Mutating a minibinder against a bacterial ArsR-type domain

The binder covers a largely hydrophobic, helical surface of a bacterial HTH ArsR-type domain-containing protein, bordered by charged side chains and short loops. All structures here are predictions, and effects on binding are inferred from how they score, with nothing measured.

Target sequence: MPKTLPVLDVSGPICCAPVSAAPMTDESALHVALRLKALADPVRIKLMSILLTTSEGEVCTCDLATGVGLSESTVSHHLGQLKKAGMVQAVRRGMNVFYSARPDALDALRVVLDPNCCA

Starting binder, 93 residues: SSFLDFFSEQLDDPGSQNAIRMIESLAERLEASDDPEERERLLDAITALAAFLFLLFLQENKEIDPDEVDRAFDAMQDYSEEIEEIARERSGG

Predicted complex (target, then binder):
Amino acid sequence: MPKTLPVLDVSGPICCAPVSAAPMTDESALHVALRLKALADPVRIKLMSILLTTSEGEVCTCDLATGVGLSESTVSHHLGQLKKAGMVQAVRRGMNVFYSARPDALDALRVVLDPNCCA
Amino acid sequence: SSFLDFFSEQLDDPGSQNAIRMIESLAERLEASDDPEERERLLDAITALAAFLFLLFLQENKEIDPDEVDRAFDAMQDYSEEIEEIARERSGG
Repeated sequence: MPKTLPVLDVSGPICCAPVSAAPMTDESALHVALRLKALADPVRIKLMSILLTTSEGEVCTCDLATGVGLSESTVSHHLGQLKKAGMVQAVRRGMNVFYSARPDALDALRVVLDPNCCA
Repeated sequence: SSFLDFFSEQLDDPGSQNAIRMIESLAERLEASDDPEERERLLDAITALAAFLFLLFLQENKEIDPDEVDRAFDAMQDYSEEIEEIARERSGG
């Protein structure tokens, strides 16, 4: 796997051994672990909840910081971890950075956890 | 637990159902473990899986009332605190 973990293309099935049927490869386990680790933090969970429920499609760092009651610097750090894990994407618009949830990220994890994956 | 029962009813896909079974199995291991490092790893795994189910629920219910999002988030946090207490009790004993 690459050193960075891009969000997987989910247009076709992700061929995998279900976790309940056979041991995962070391690379697949790392990919799953990185995404799950990114979600194991109350601040990052709250950031994701804002991004998943927003009607605006994307949210700037400043509004995300207001939404969780933390500094922009602290929120930018958490957003960086979510981006590295492939959970969010960012677009720069002038002096501002806007974030959105990647639409396929949670679906990809759901597929990997399906005991009938590739069956 | 009422938290897991709720998601079992709301997310009926095989991946989500497997995640629920994994949480139940990990919680049983947590209750039985005497190793503080294993208990910490089990707690982290349970917390991450619970967060995953919560976020899947939000993704599937985009029109959910913001107050209900807050209540669901608080329920997830309450479950996490319950699991943390279980982890502390075995370590303290």

The binder's third helix lies across the target's L36, L39, I45, L52 and L106. Its second helix meets target L113 to P115, and its fourth meets target I45 and K46. Each design mutates the parent sequence, the best binder so far, and is compared with it.

With S25E, A48G and F52L, the binder is predicted to bind about as well as before, and the parent sequence stays. The smaller leucine keeps target L109 but gives up L106, R110 and L113, while glycine only grazes target L36. Binder T47 and L49 pick up target A40 and L36, which may compensate.

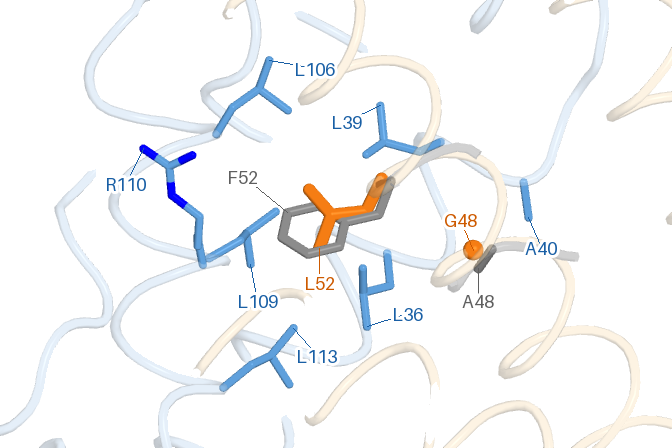
F52L and A48G near target L36, L109 and L113, with old side chains gray, new ones orange and target residues blue. In every panel, a dashed line is a polar contact in that particular model; a bond that most other predictions lack is treated as absent in the text.

The design with D13Y, L55N and E60D is far inferior by the score and has no reliably placed complex. Binder L55 normally sits among target L39, M48, L52 and L106, a greasy setting that probably suits asparagine poorly. The other mutations remove or shorten acids paired with target R110.

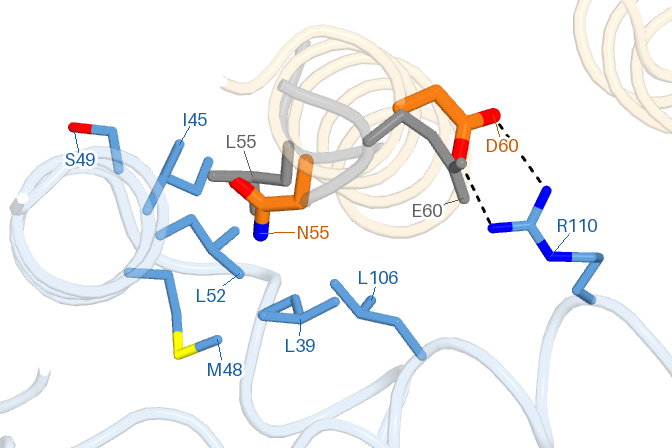
L55N and E60D near target L39, M48, L52, L106 and R110.

A19V, E60R and F73N together underperform badly in silico. Valine gains packing on target L113, but arginine forfeits the salt bridge to target R110, whose charge it shares. Asparagine on the fourth helix loses the ring's contacts with target I45 and K46. Either loss could contribute.

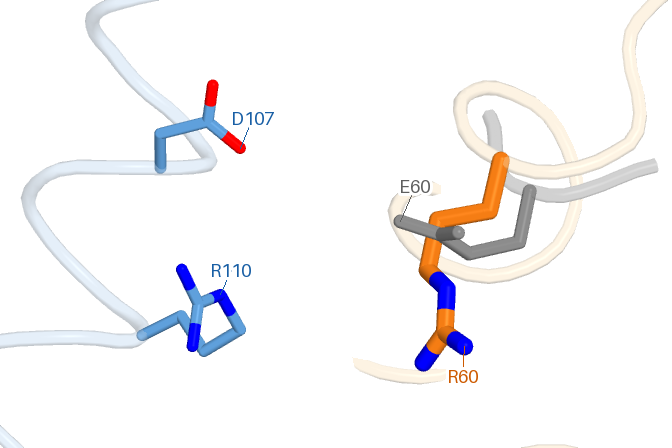
E60R beside target D107 and R110.

A binder carrying A19P and A51V is much less likely to bind, by the model, which cannot dock it with confidence. Binder A51 fits against target L39 and I45, where branching may crowd the interface. Proline could also distort the second helix near target L113.

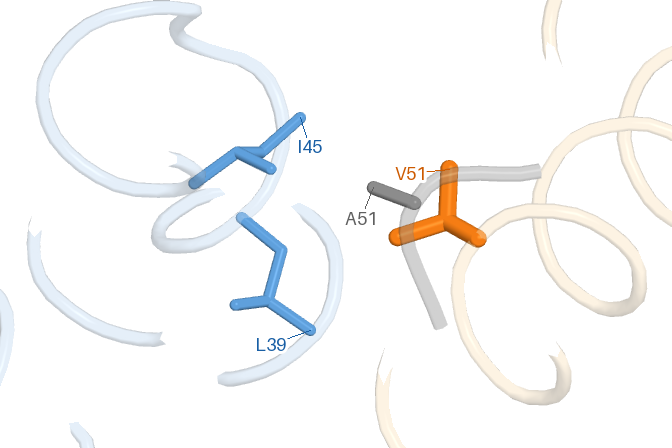
A51V beside target L39 and I45.

Combining A48G, K62P and I64A gives a design predicted to bind worse. Glycine again loosens contact with target L36, and the mutated loop loses its light touch on target L52 and T53. Since A48G was tolerated in other company, the loop mutations are the likelier cause.

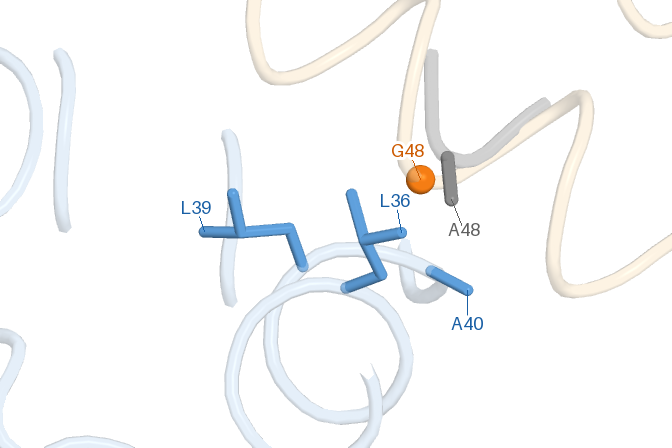
A48G near target L36, L39 and A40.

F52M, L58A and I64L are predicted to make binding much weaker. Methionine holds target L109 and L113 but loses L106 and R110. Alanine is too short to reproduce the packing of binder L58 on target S49, L52 and T53. Leucine at 52 was tolerated with even less contact, which casts suspicion on L58A without isolating it.

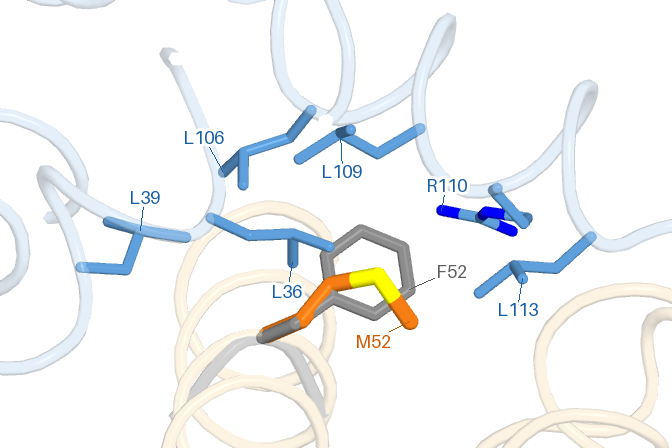
F52M among target L106, L109, R110 and L113.

The design with G15R, A51L and K62R is predicted to bind far worse, and its placement is uncertain. Binder G15 skims target R110, L113 and D114, so arginine would bring bulk and positive charge near another arginine. Leucine may also overfill the space binder A51 occupies against target L39 and I45.

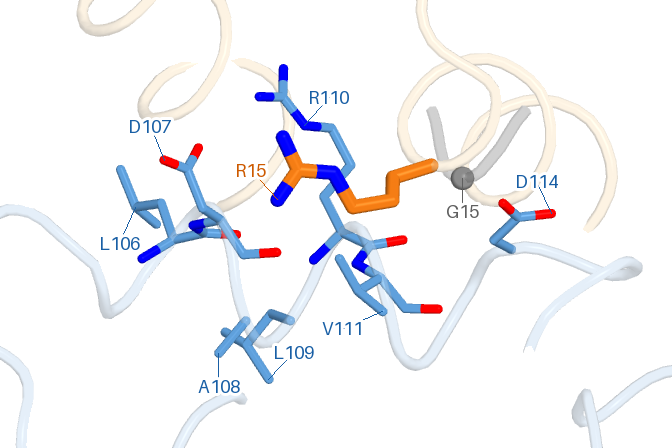
G15R near target R110 and D114, with the variant laid onto the parent's pose.

Pairing G15N with A19M yields a design that is greatly inferior by the score, with no dependable binding mode. Both original residues are small and lie lightly against target L113. Larger side chains may hold the second helix away from the target.

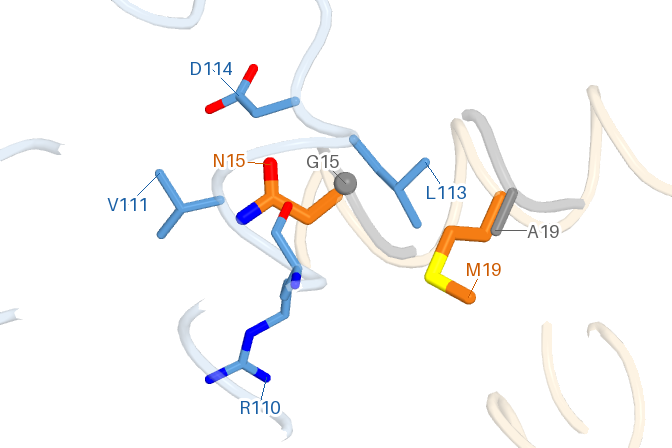
G15N and A19M near target R110, L113 and D114, with the variant laid onto the parent's pose.

With D13Y, F52K and L56V, the binder heavily underperforms in silico and finds no convincing position. Lysine would put a charge where phenylalanine nestles among target L106, L109 and L113, close to the positive R110. Tyrosine removes a salt bridge to that arginine, and valine shortens a side chain that rests on it and on target L106.

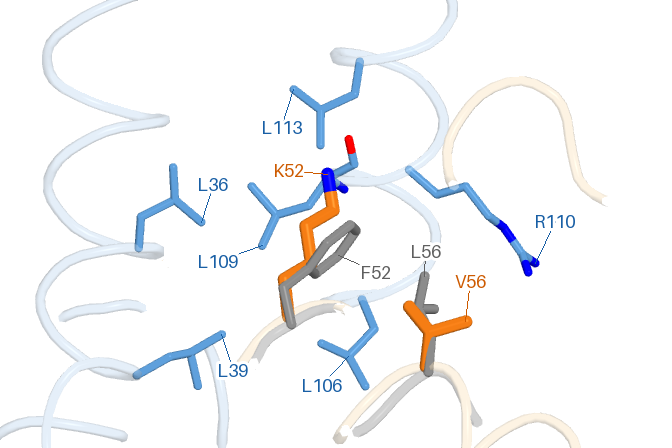
F52K and L56V near target L106, L109, R110 and L113, with the variant laid onto the parent's pose.

P14V with V69A is predicted to bind much more weakly. Valine at 14 retains target D114 and adds P115, while alanine at 69 loses a faint contact with target T53. Binder A51 also slips off target L39. These modest changes do not readily explain so large a drop.

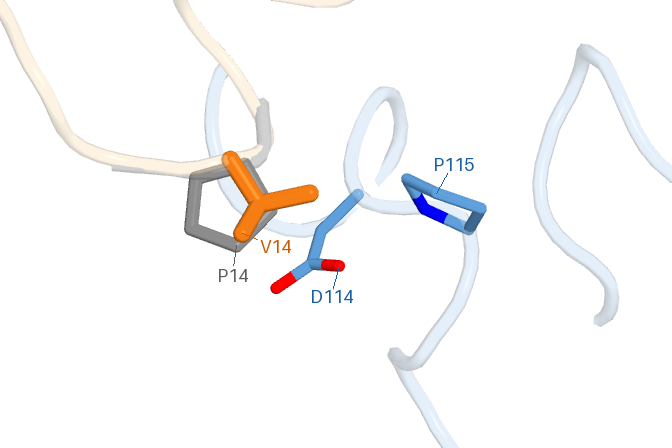
P14V beside target D114 and P115.

G15D and M76F leave the design far less likely to bind, by the model. The aspartate forms a salt bridge with target R110, and phenylalanine keeps methionine's contact with target I45. However, binder D13 and P14 lose packing on target R110 and D114, and binder Q59 loses its hydrogen bond to target D107. The new charge pair may come at the expense of the surrounding fit.

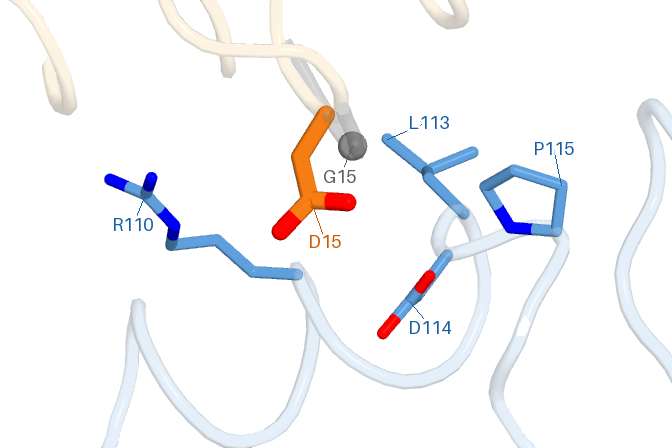
G15D near target R110, L113 and D114.

The combination of S16N, N18A and F54M is predicted to bind far worse, with no trustworthy arrangement of the chains. Binder N18 hydrogen-bonds to the backbone of target L113, which an alanine side chain cannot do. Methionine replaces a broad ring lying on target I45 and S49, so packing may suffer too.

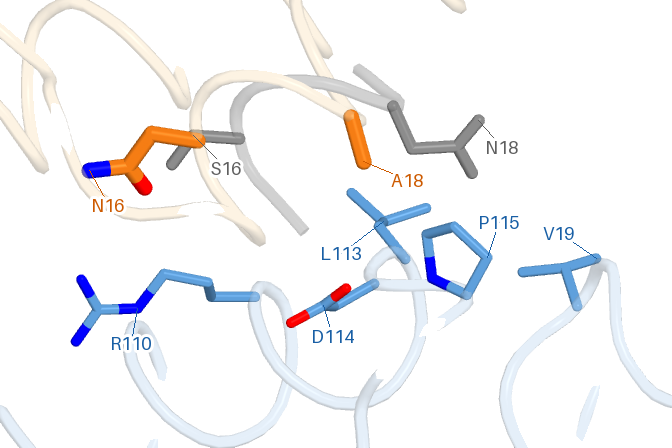
N18A and S16N near target R110, L113 and P115.

A design with P14Q and A19G underperforms the parent sequence in silico. The new residues keep similar contacts with target D114 and L113. Binder A51 loses target L39, though binder L55 gains target I45 and binder D70 pairs with target K46. The contacts give no clear explanation, but glycine may destabilize the second helix.

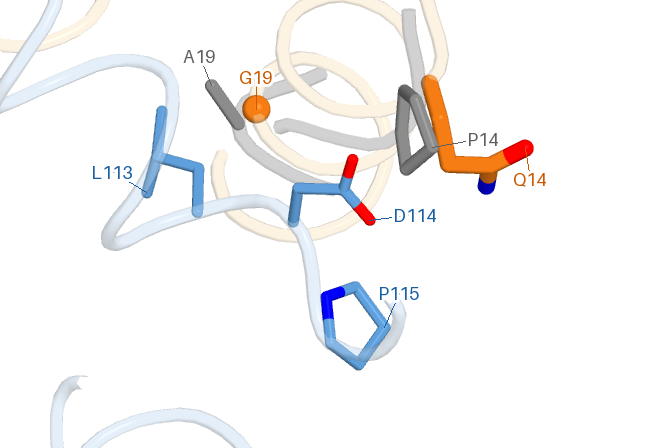
P14Q and A19G near target L113, D114 and P115.

R39L, D44E and S80I give a design that is superior by the score and becomes the parent sequence. The longer glutamate brushes target L34 and K37 as well as A40, and binder T47 now packs on A40. Binder positions 39 and 80 make no lasting target contact before or after. Glutamate near a lysine is plausibly helpful, but these light contacts cannot assign the credit.

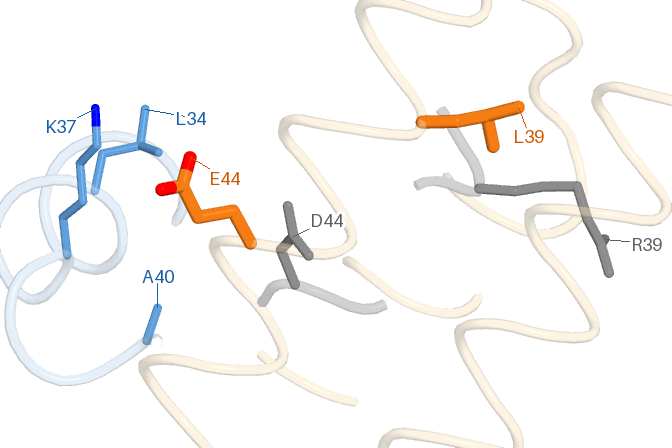
D44E and R39L with target L34, K37 and A40.

Adding D13S and T47N to this parent makes predicted binding much weaker. Serine still touches target R110 but cannot form a salt bridge, and binder E60 loses its own bridge to that arginine. Asparagine keeps the contact with target A40, so lost charge pairing is a reasonable suspect.

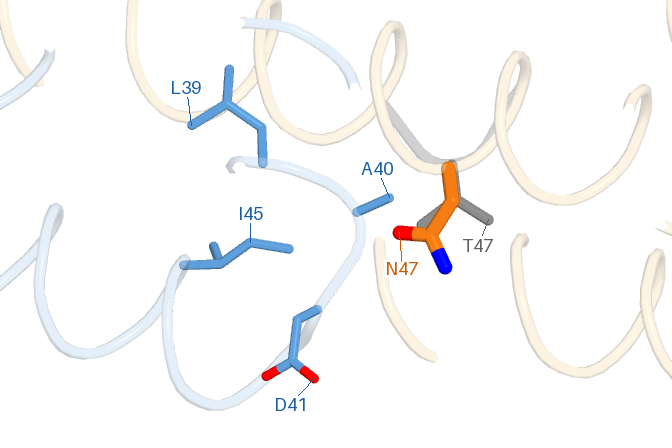
T47N near target L39, A40 and D41.

With S25E, Q59R and E60A, the design is less likely to bind, by the model. Arginine trades a hydrogen bond to target D107 for a salt bridge and shifts from target L52 and L106 to P103. Alanine gives up the bridge to target R110, and glutamate at 25 drops a hydrogen bond to target D26. The new pairing apparently does not cover these losses.

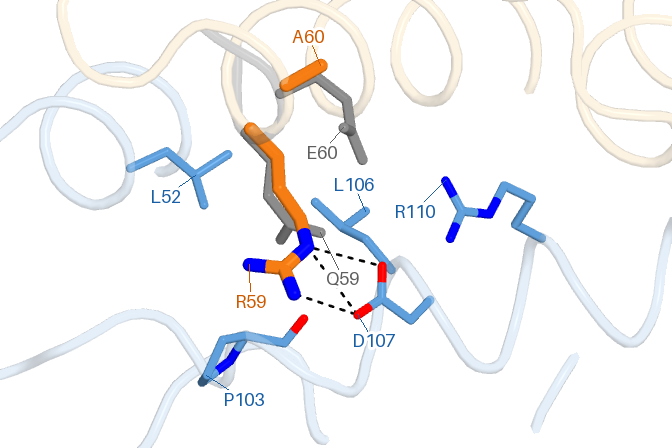
Q59R and E60A near target P103, L106, D107 and R110.

S25E with V69R is predicted to bind more tightly and is carried forward. Valine only grazed target T53, whereas arginine lays its long side chain along target S49, I50 and T53 and hydrogen-bonds to T53. Binder I64 and F73 gain packing on target T53 and P42, although binder L58 loses target L52. Glutamate at 25 again lacks a target partner, so V69R is the probable contributor, though it is not tested alone.

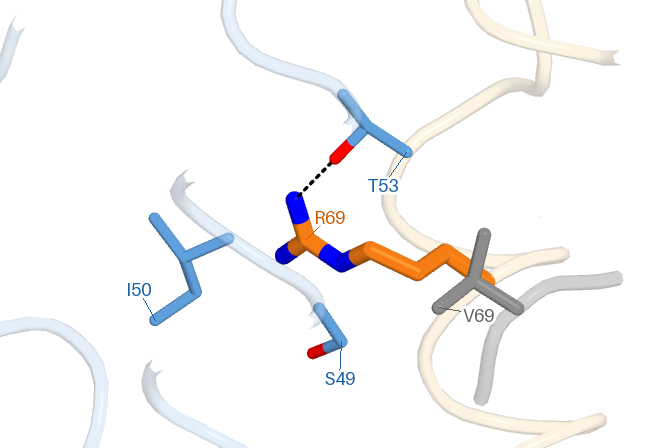
V69R beside target S49, I50 and T53.

The best design overall carries S25E, R39L, D44E, V69R and S80I. It is predicted to bind far better than the starting binder, with a confidently modelled interface.

Final sequence: SSFLDFFSEQLDDPGSQNAIRMIEELAERLEASDDPEELERLLEAITALAAFLFLLFLQENKEIDPDERDRAFDAMQDYIEEIEEIARERSGG

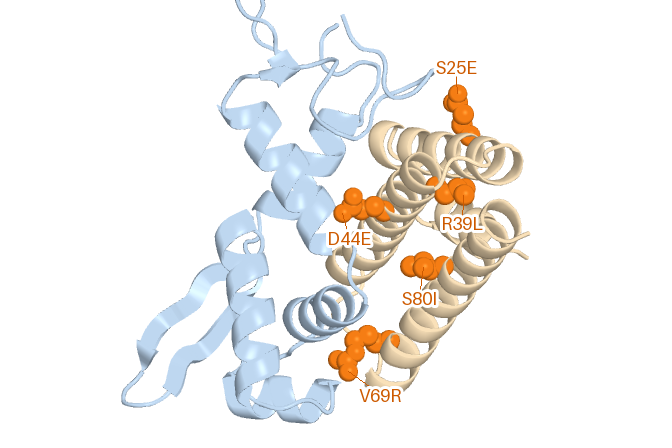
The final complex, with the target pale blue, the binder pale orange and side chains that differ from the start as orange spheres.

For this target, the predictions favor a hydrophobic third helix on the binder: small A51 against target L39 and I45, L55 in the central patch, F54 and L58 around target S49, and phenylalanine or perhaps leucine at 52 against target L109. Binder F73 and M76 extend the cover over target I45.

Around that core, they favor acids at binder 13 and 60 for target R110, and amides at 18 and 59 for the target's L113 backbone and D107. A long, hydrogen-bonding arginine at 69 suits target S49 to T53, and glutamate at 44 may suit target K37.

They disfavor polar or charged residues at binder 52 and 55, larger residues at 15 and 51, and replacing P14 or A19. Because every design combines mutations, each of these preferences remains an inference.